Target, an S-protein homolog from Maleae: MKGTILRQFSYSLLLLVFSICPSTSDIFPGKKHFVRVVNDLEAKRLDVHCYSADDVIDRTLSTKGEQLEFEFRSVVNTYWNCSMNSVVGHVEIEAYISEDPLIDECGGVHCIWNAREDGIYLYRIKHSDYVKKYDWIPKPLRVRSIKRNVRP

Starting binder, a 90-residue minibinder: NSSSLSAEERLARAYAEFISANHELHDLARALKAKAESGEGVSAEEIEEFRSKAEELREKGEELKEEWPGIKQYGMKARMYDRYLKELDQ

Computed backbone of the complex, before any changes:
Amino acid sequence: MKGTILRQFSYSLLLLVFSICPSTSDIFPGKKHFVRVVNDLEAKRLDVHCYSADDVIDRTLSTKGEQLEFEFRSVVNTYWNCSMNSVVGHVEIEAYISEDPLIDECGGVHCIWNAREDGIYLYRIKHSDYVKKYDWIPKPLRVRSIKRNVRP
Amino acid sequence: NSSSLSAEERLARAYAEFISANHELHDLARALKAKAESGEGVSAEEIEEFRSKAEELREKGEELKEEWPGIKQYGMKARMYDRYLKELDQ
Repeated sequence: MKGTILRQFSYSLLLLVFSICPSTSDIFPGKKHFVRVVNDLEAKRLDVHCYSADDVIDRTLSTKGEQLEFEFRSVVNTYWNCSMNSVVGHVEIEAYISEDPLIDECGGVHCIWNAREDGIYLYRIKHSDYVKKYDWIPKPLRVRSIKRNVRP
Repeated sequence: NSSSLSAEERLARAYAEFISANHELHDLARALKAKAESGEGVSAEEIEEFRSKAEELREKGEELKEEWPGIKQYGMKARMYDRYLKELDQ
């Protein structure tokens, strides 16, 4: 019973604060977060397809050093996944997940991903280093299957 | 050529197929969310269909991970599906 009374009081106090001090409500709009995907492949194109609950972003990064960066405001259910496609393979990564250990590993408001010949690396801001998080998966060979008999 | 598929080719096909299906599921989720936000409403049948598809895909993802233990990503995490379903249930 004591804990219930204290929780009831704290909840009532929060409601009172929101009711009494409306002019300060816009001071804390939430922090912007960013995902960056960098083409770190030698002379290879990288096709990037990122998506969230609300948005889809497609970009071709034609040469090494090109990047895609986008901003969003993070809430409790925010996520971004990014599929990456190149001649070295295909892989989808969890580029951002709110309230996930990944965010601590990114080490700042940017989660920065580099696509390299041998996989996808996360840049850890607070460590100033890269850690490989994903391997490329080989893409299916193009096969004109008799079983499929697919019309173009 | 009728040669049997290598383990690598079977993985490549299964992964590509799974990722494509996962993108289609996320497209459906965004469409249902947009419908709900428009005030049109989302039926209980539409929500149950989404939930059923999400569960089927999750099960396929677990099968893929069991067969190919080196793969790190198997589609939408269960907690993200649960959050989607709660959001749509409004």

The site is a face of target strands bearing Y51, Y79, H90, E92 and Y134, flanked by an acidic loop around D54 and a proline-rich loop from P138 to L141. The binder lies across it with its first and third helices. Every structure and outcome here is a computer prediction, with no laboratory measurement behind it. Each step alters the template, meaning the best design so far.

Q: Step 1 changes the binder's E to A at position 37 and K to P at position 72. What happens?

A: Computed binding goes up, and both changes enter the template. E37 in helix 1 sits near the target's D54, so alanine, which makes no stable contact, plausibly relieves charge repulsion. In helix 3, proline rests against target Y134 as lysine did. The pose moves, and neither change can be credited alone.

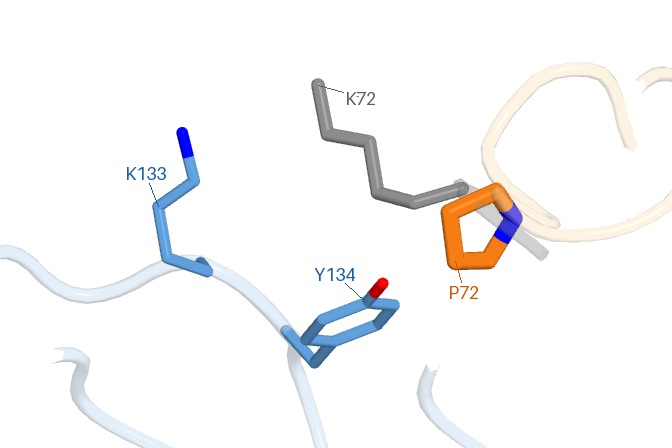
K to P at position 72, with the old side chain gray, the new one orange, and target K133 and Y134 blue. Here and below, any dashes link polar atoms that lie close in one sampled model; a bond that most other predictions lack is treated as absent in the text.

Q: How does I to L at position 19 fare?

A: This is expected to be a weaker binder. Both side chains touch target E92, but binder H26 loses target Y79 and binder M76 loses target I97. The different branching may disturb how the helices sit.

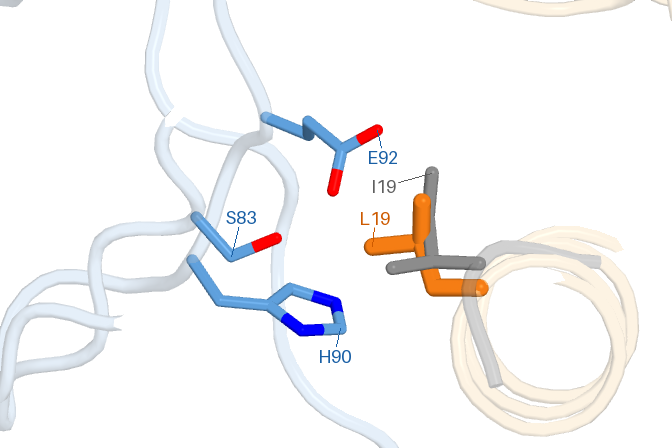
I to L at position 19, beside target S83, H90 and E92.

Q: What follows from P to V at position 72 with M to W at position 80?

A: Computed binding goes down. Valine gives up proline's contact with target Y134, while tryptophan lies against target Y79 as methionine did. New polar contacts form elsewhere, but binder R30 loses its hydrogen bond to the target's S52 backbone. Either change could be responsible.

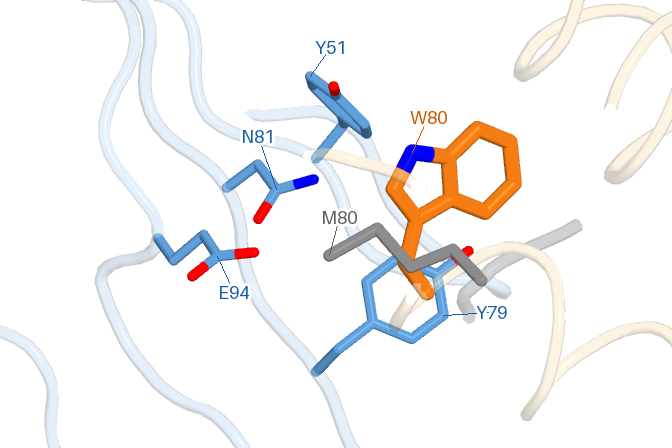
M to W at position 80, near target Y51, Y79, N81 and E94.

Q: And K to E at position 33?

A: A far weaker binder is expected, and the prediction finds no reliable placement for it. The template's K33 forms a salt bridge with target D54. Reversing the charge probably turns that attraction into repulsion.

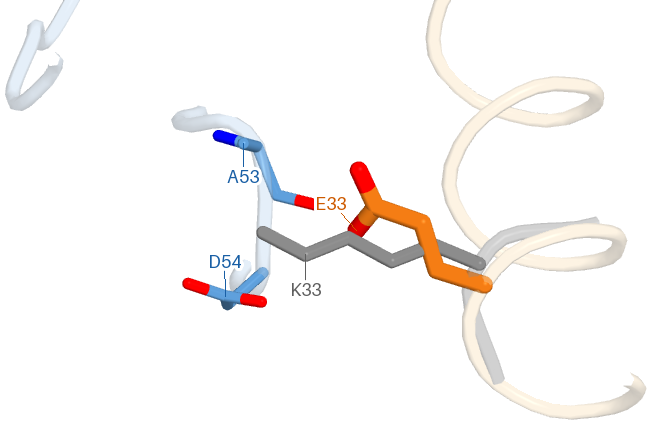
K to E at position 33, overlaid on the earlier pose beside target A53 and D54.

Q: Step 5 pairs A to L at position 29 with K to R at position 33. What is the result?

A: Computed binding goes up, and the template takes both. Leucine reaches target A53, where alanine had no lasting contact. Arginine keeps the salt bridge to target D54 and also leans on A53. Covering this small nonpolar patch may outweigh the contacts that helix 3 loses as the binder repositions.

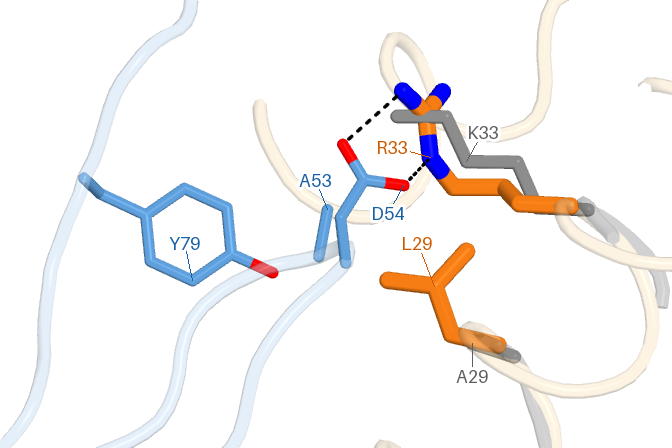
A to L at position 29 and K to R at position 33, with target A53, D54 and Y79.

Q: What does M to Q at position 76 do?

A: The variant is expected to be a stronger binder and becomes the template. Methionine only grazes target E94. In an adjusted pose, glutamine packs against E94 and hydrogen-bonds to target Y134. A neutral amide seems to suit this polar spot better than a greasy side chain.

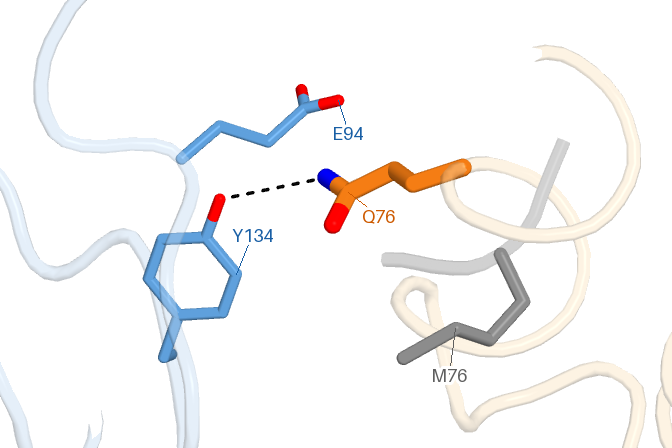
M to Q at position 76 near target E94 and Y134, with the old binder overlaid on the new pose.

Q: How about H to D at position 23 together with L to E at position 88?

A: Computed binding goes down sharply, leaving no dependable pose. In the template, binder H23 packs against target H49 and Y51 and hydrogen-bonds to S83 and E92. Binder L88 touches target L13, and its backbone bonds to S12. An acid beside E92 and a charge beside L13 both look unfavorable, but their effects cannot be separated.

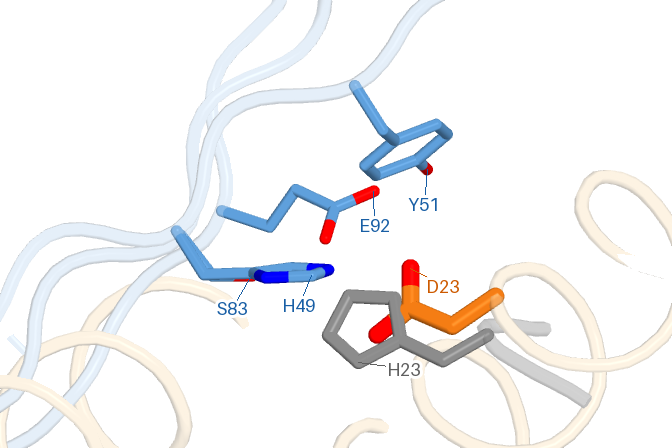
H to D at position 23, overlaid on the earlier pose among target H49, Y51, S83 and E92.

Q: Step 8 makes R to I at position 30 and L to T at position 88. Where does that lead?

A: It gives what is expected to be a weaker binder. Arginine runs along the target from A53 to V56 and hydrogen-bonds to the S52 backbone, whereas the shorter, nonpolar isoleucine touches only D54. Threonine drops leucine's contacts with target S12 and L13. Binder L29 and R33 also leave target A53, so the losses at either end may contribute.

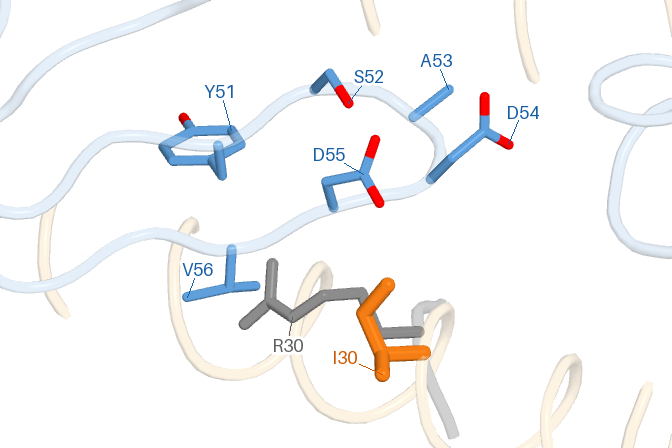
R to I at position 30, along target Y51 to V56.

Q: What comes of H to L at position 26?

A: Computed binding goes down by a large margin. Leucine still meets target Y51, but the pose shifts and two hydrogen bonds vanish: binder N22 to target E92, and binder Y84 to target Y79. Histidine's flat, polar ring may help hold the alignment those bonds need.

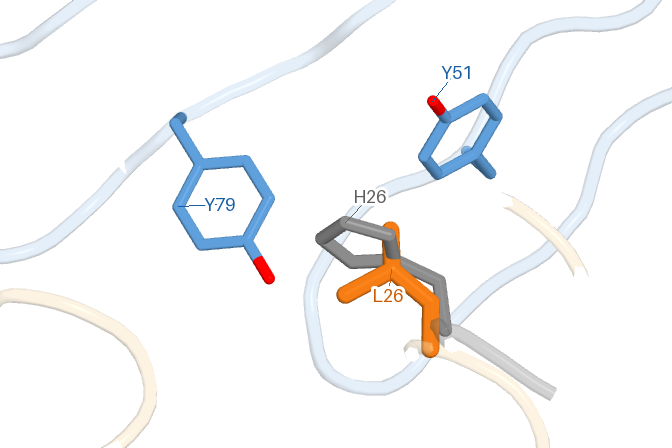
H to L at position 26, next to target Y51 and Y79.

Q: What if A to G at position 36 joins Q to E at position 76?

A: Expect a much weaker binder. Glycine loses alanine's contact with target F18 and may loosen helix 1. Glutamate keeps neither of glutamine's contacts, with target E94 and Y134, perhaps because E94 repels it. The binder moves, and its Q73 also lets go of target E92 and Y134. Neither change is tested alone.

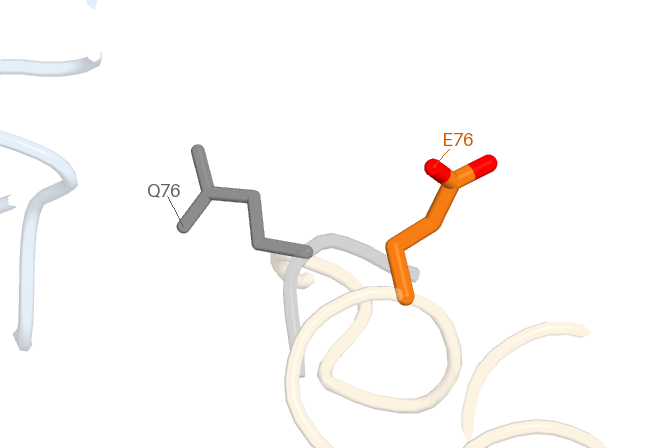
Q to E at position 76, with the old binder overlaid on the new pose and no target residue near enough to draw.

Q: How does the design respond to E to Q at position 8?

A: Computed binding holds about level, so the template stays. Both side chains rest on target P138, despite a shift in pose. The charge appears unimportant for this contact.

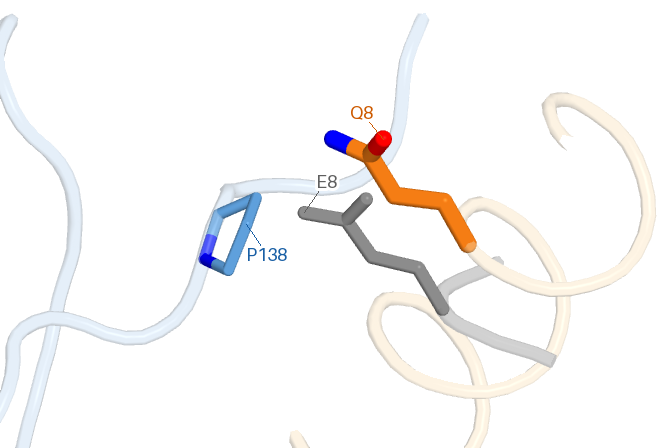
E to Q at position 8, against target P138.

Q: Step 12 changes I to M at position 19. What is the effect?

A: It is expected to bind about as well as the template, which is kept. Isoleucine now just brushes target S83 and E92. Methionine packs against E92, but binder N22 loses its hydrogen bond there, and gains and losses may cancel. The contacts do not clearly explain why methionine is tolerated when leucine, in an earlier template, is not.

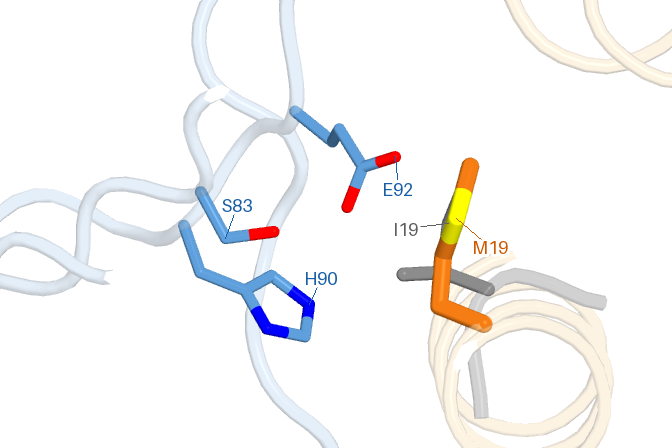
I to M at position 19, near target S83, H90 and E92.

Q: What about N to T at position 22 plus L to N at position 32?

A: Down goes computed binding. Binder N22 hydrogen-bonds to both target Y51 and E92, which threonine scarcely reaches. At position 32, only faint contacts with target L13 and V17 disappear. The lost hydrogen bonds are the likelier cause, though the pairing leaves that unproven.

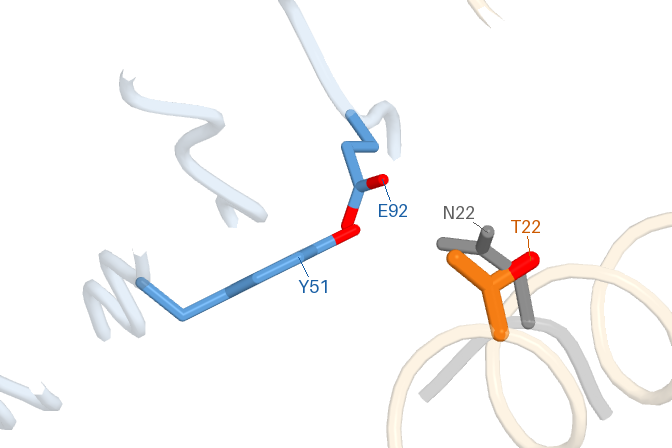
N to T at position 22, facing target Y51 and E92.

Q: Step 14 combines L to M at position 32 with I to V at position 71. How does it compare?

A: Computed binding is essentially unchanged, and neither change is kept. Methionine loses leucine's light touch on target L13 and V17. Valine, in a binder loop, settles against target I137, which isoleucine only skims. Both positions seem peripheral.

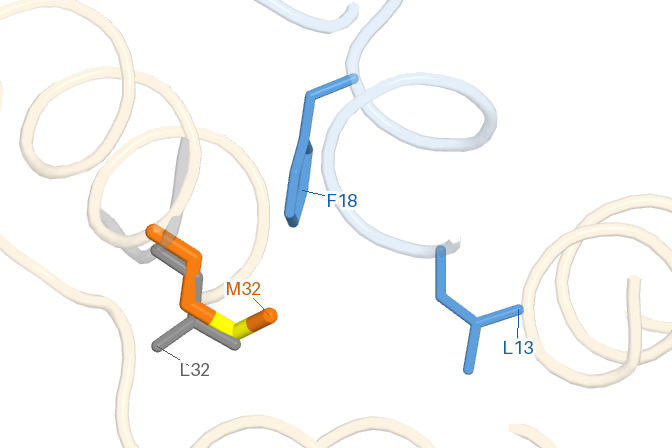
L to M at position 32, near target L13 and F18.

Q: And L to M at position 11 with R to K at position 33?

A: The variant is expected to be neither stronger nor weaker, and the template stands. Methionine packs on target P138 more than leucine does, while binder A12 loses that contact. Lysine gives up arginine's contacts with target L16 and V17 but retains A53 and the D54 salt bridge. Positive charge therefore seems to be the main need at position 33.

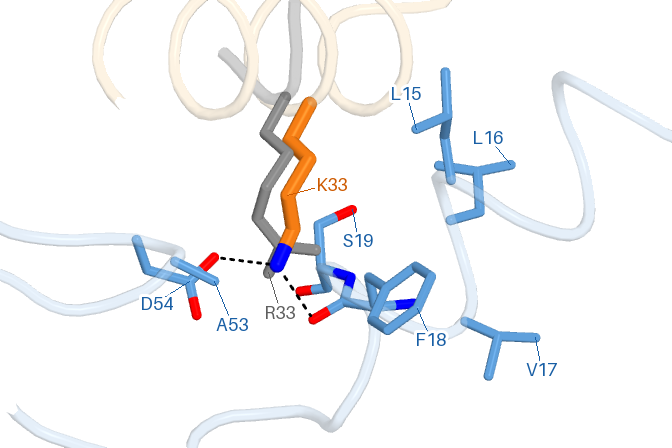
R to K at position 33, with target L15 to S19, A53 and D54.

Q: What happens with N to P at position 22?

A: Computed binding goes down steeply. Proline can make neither of asparagine's hydrogen bonds to target Y51 and E92, and it hardly touches Y51. In the middle of helix 1 it probably distorts the backbone too.

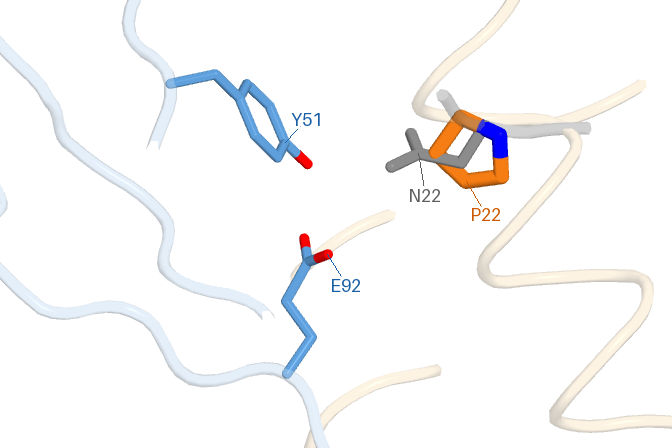
N to P at position 22, beside target Y51 and E92.

The best design overall is the template from step 6: NSSSLSAEERLARAYAEFISANHELHDLLRALRAKAASGEGVSAEEIEEFRSKAEELREKGEELKEEWPGIPQYGQKARMYDRYLKELDQ

It carries A to L at position 29, K to R at 33, E to A at 37, K to P at 72 and M to Q at 76. It is expected to be a far stronger binder than the start, and its interface is predicted with confidence.

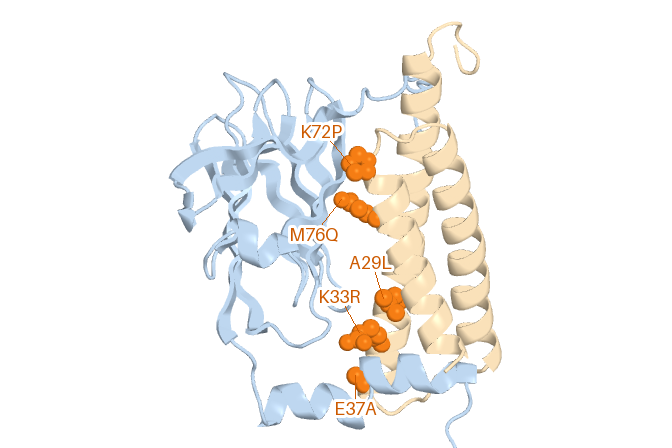
The final complex, with the target pale blue, the binder pale orange, and side chains that differ from the start as orange spheres.

At the center of this site, the predictions favor polar side chains that fit closely: binder N22 and H23 bonding to target E92 and its neighbors, H26 against target Y51, and a neutral Q76 between target E94 and Y134. At the target's D54 loop, they favor a long R30 and a positive charge at position 33, with nonpolar L29 on target A53. Binder P72 and L88 hold contacts with target Y134 and L13, though neither is tested alone. Positions 8, 11, 32 and 71 appear to accept similar side chains.

The predictions argue against acids facing target D54, E92 or E94, against losing the hydrogen bonds at position 22, especially to proline, and against leucine at positions 19 and 26.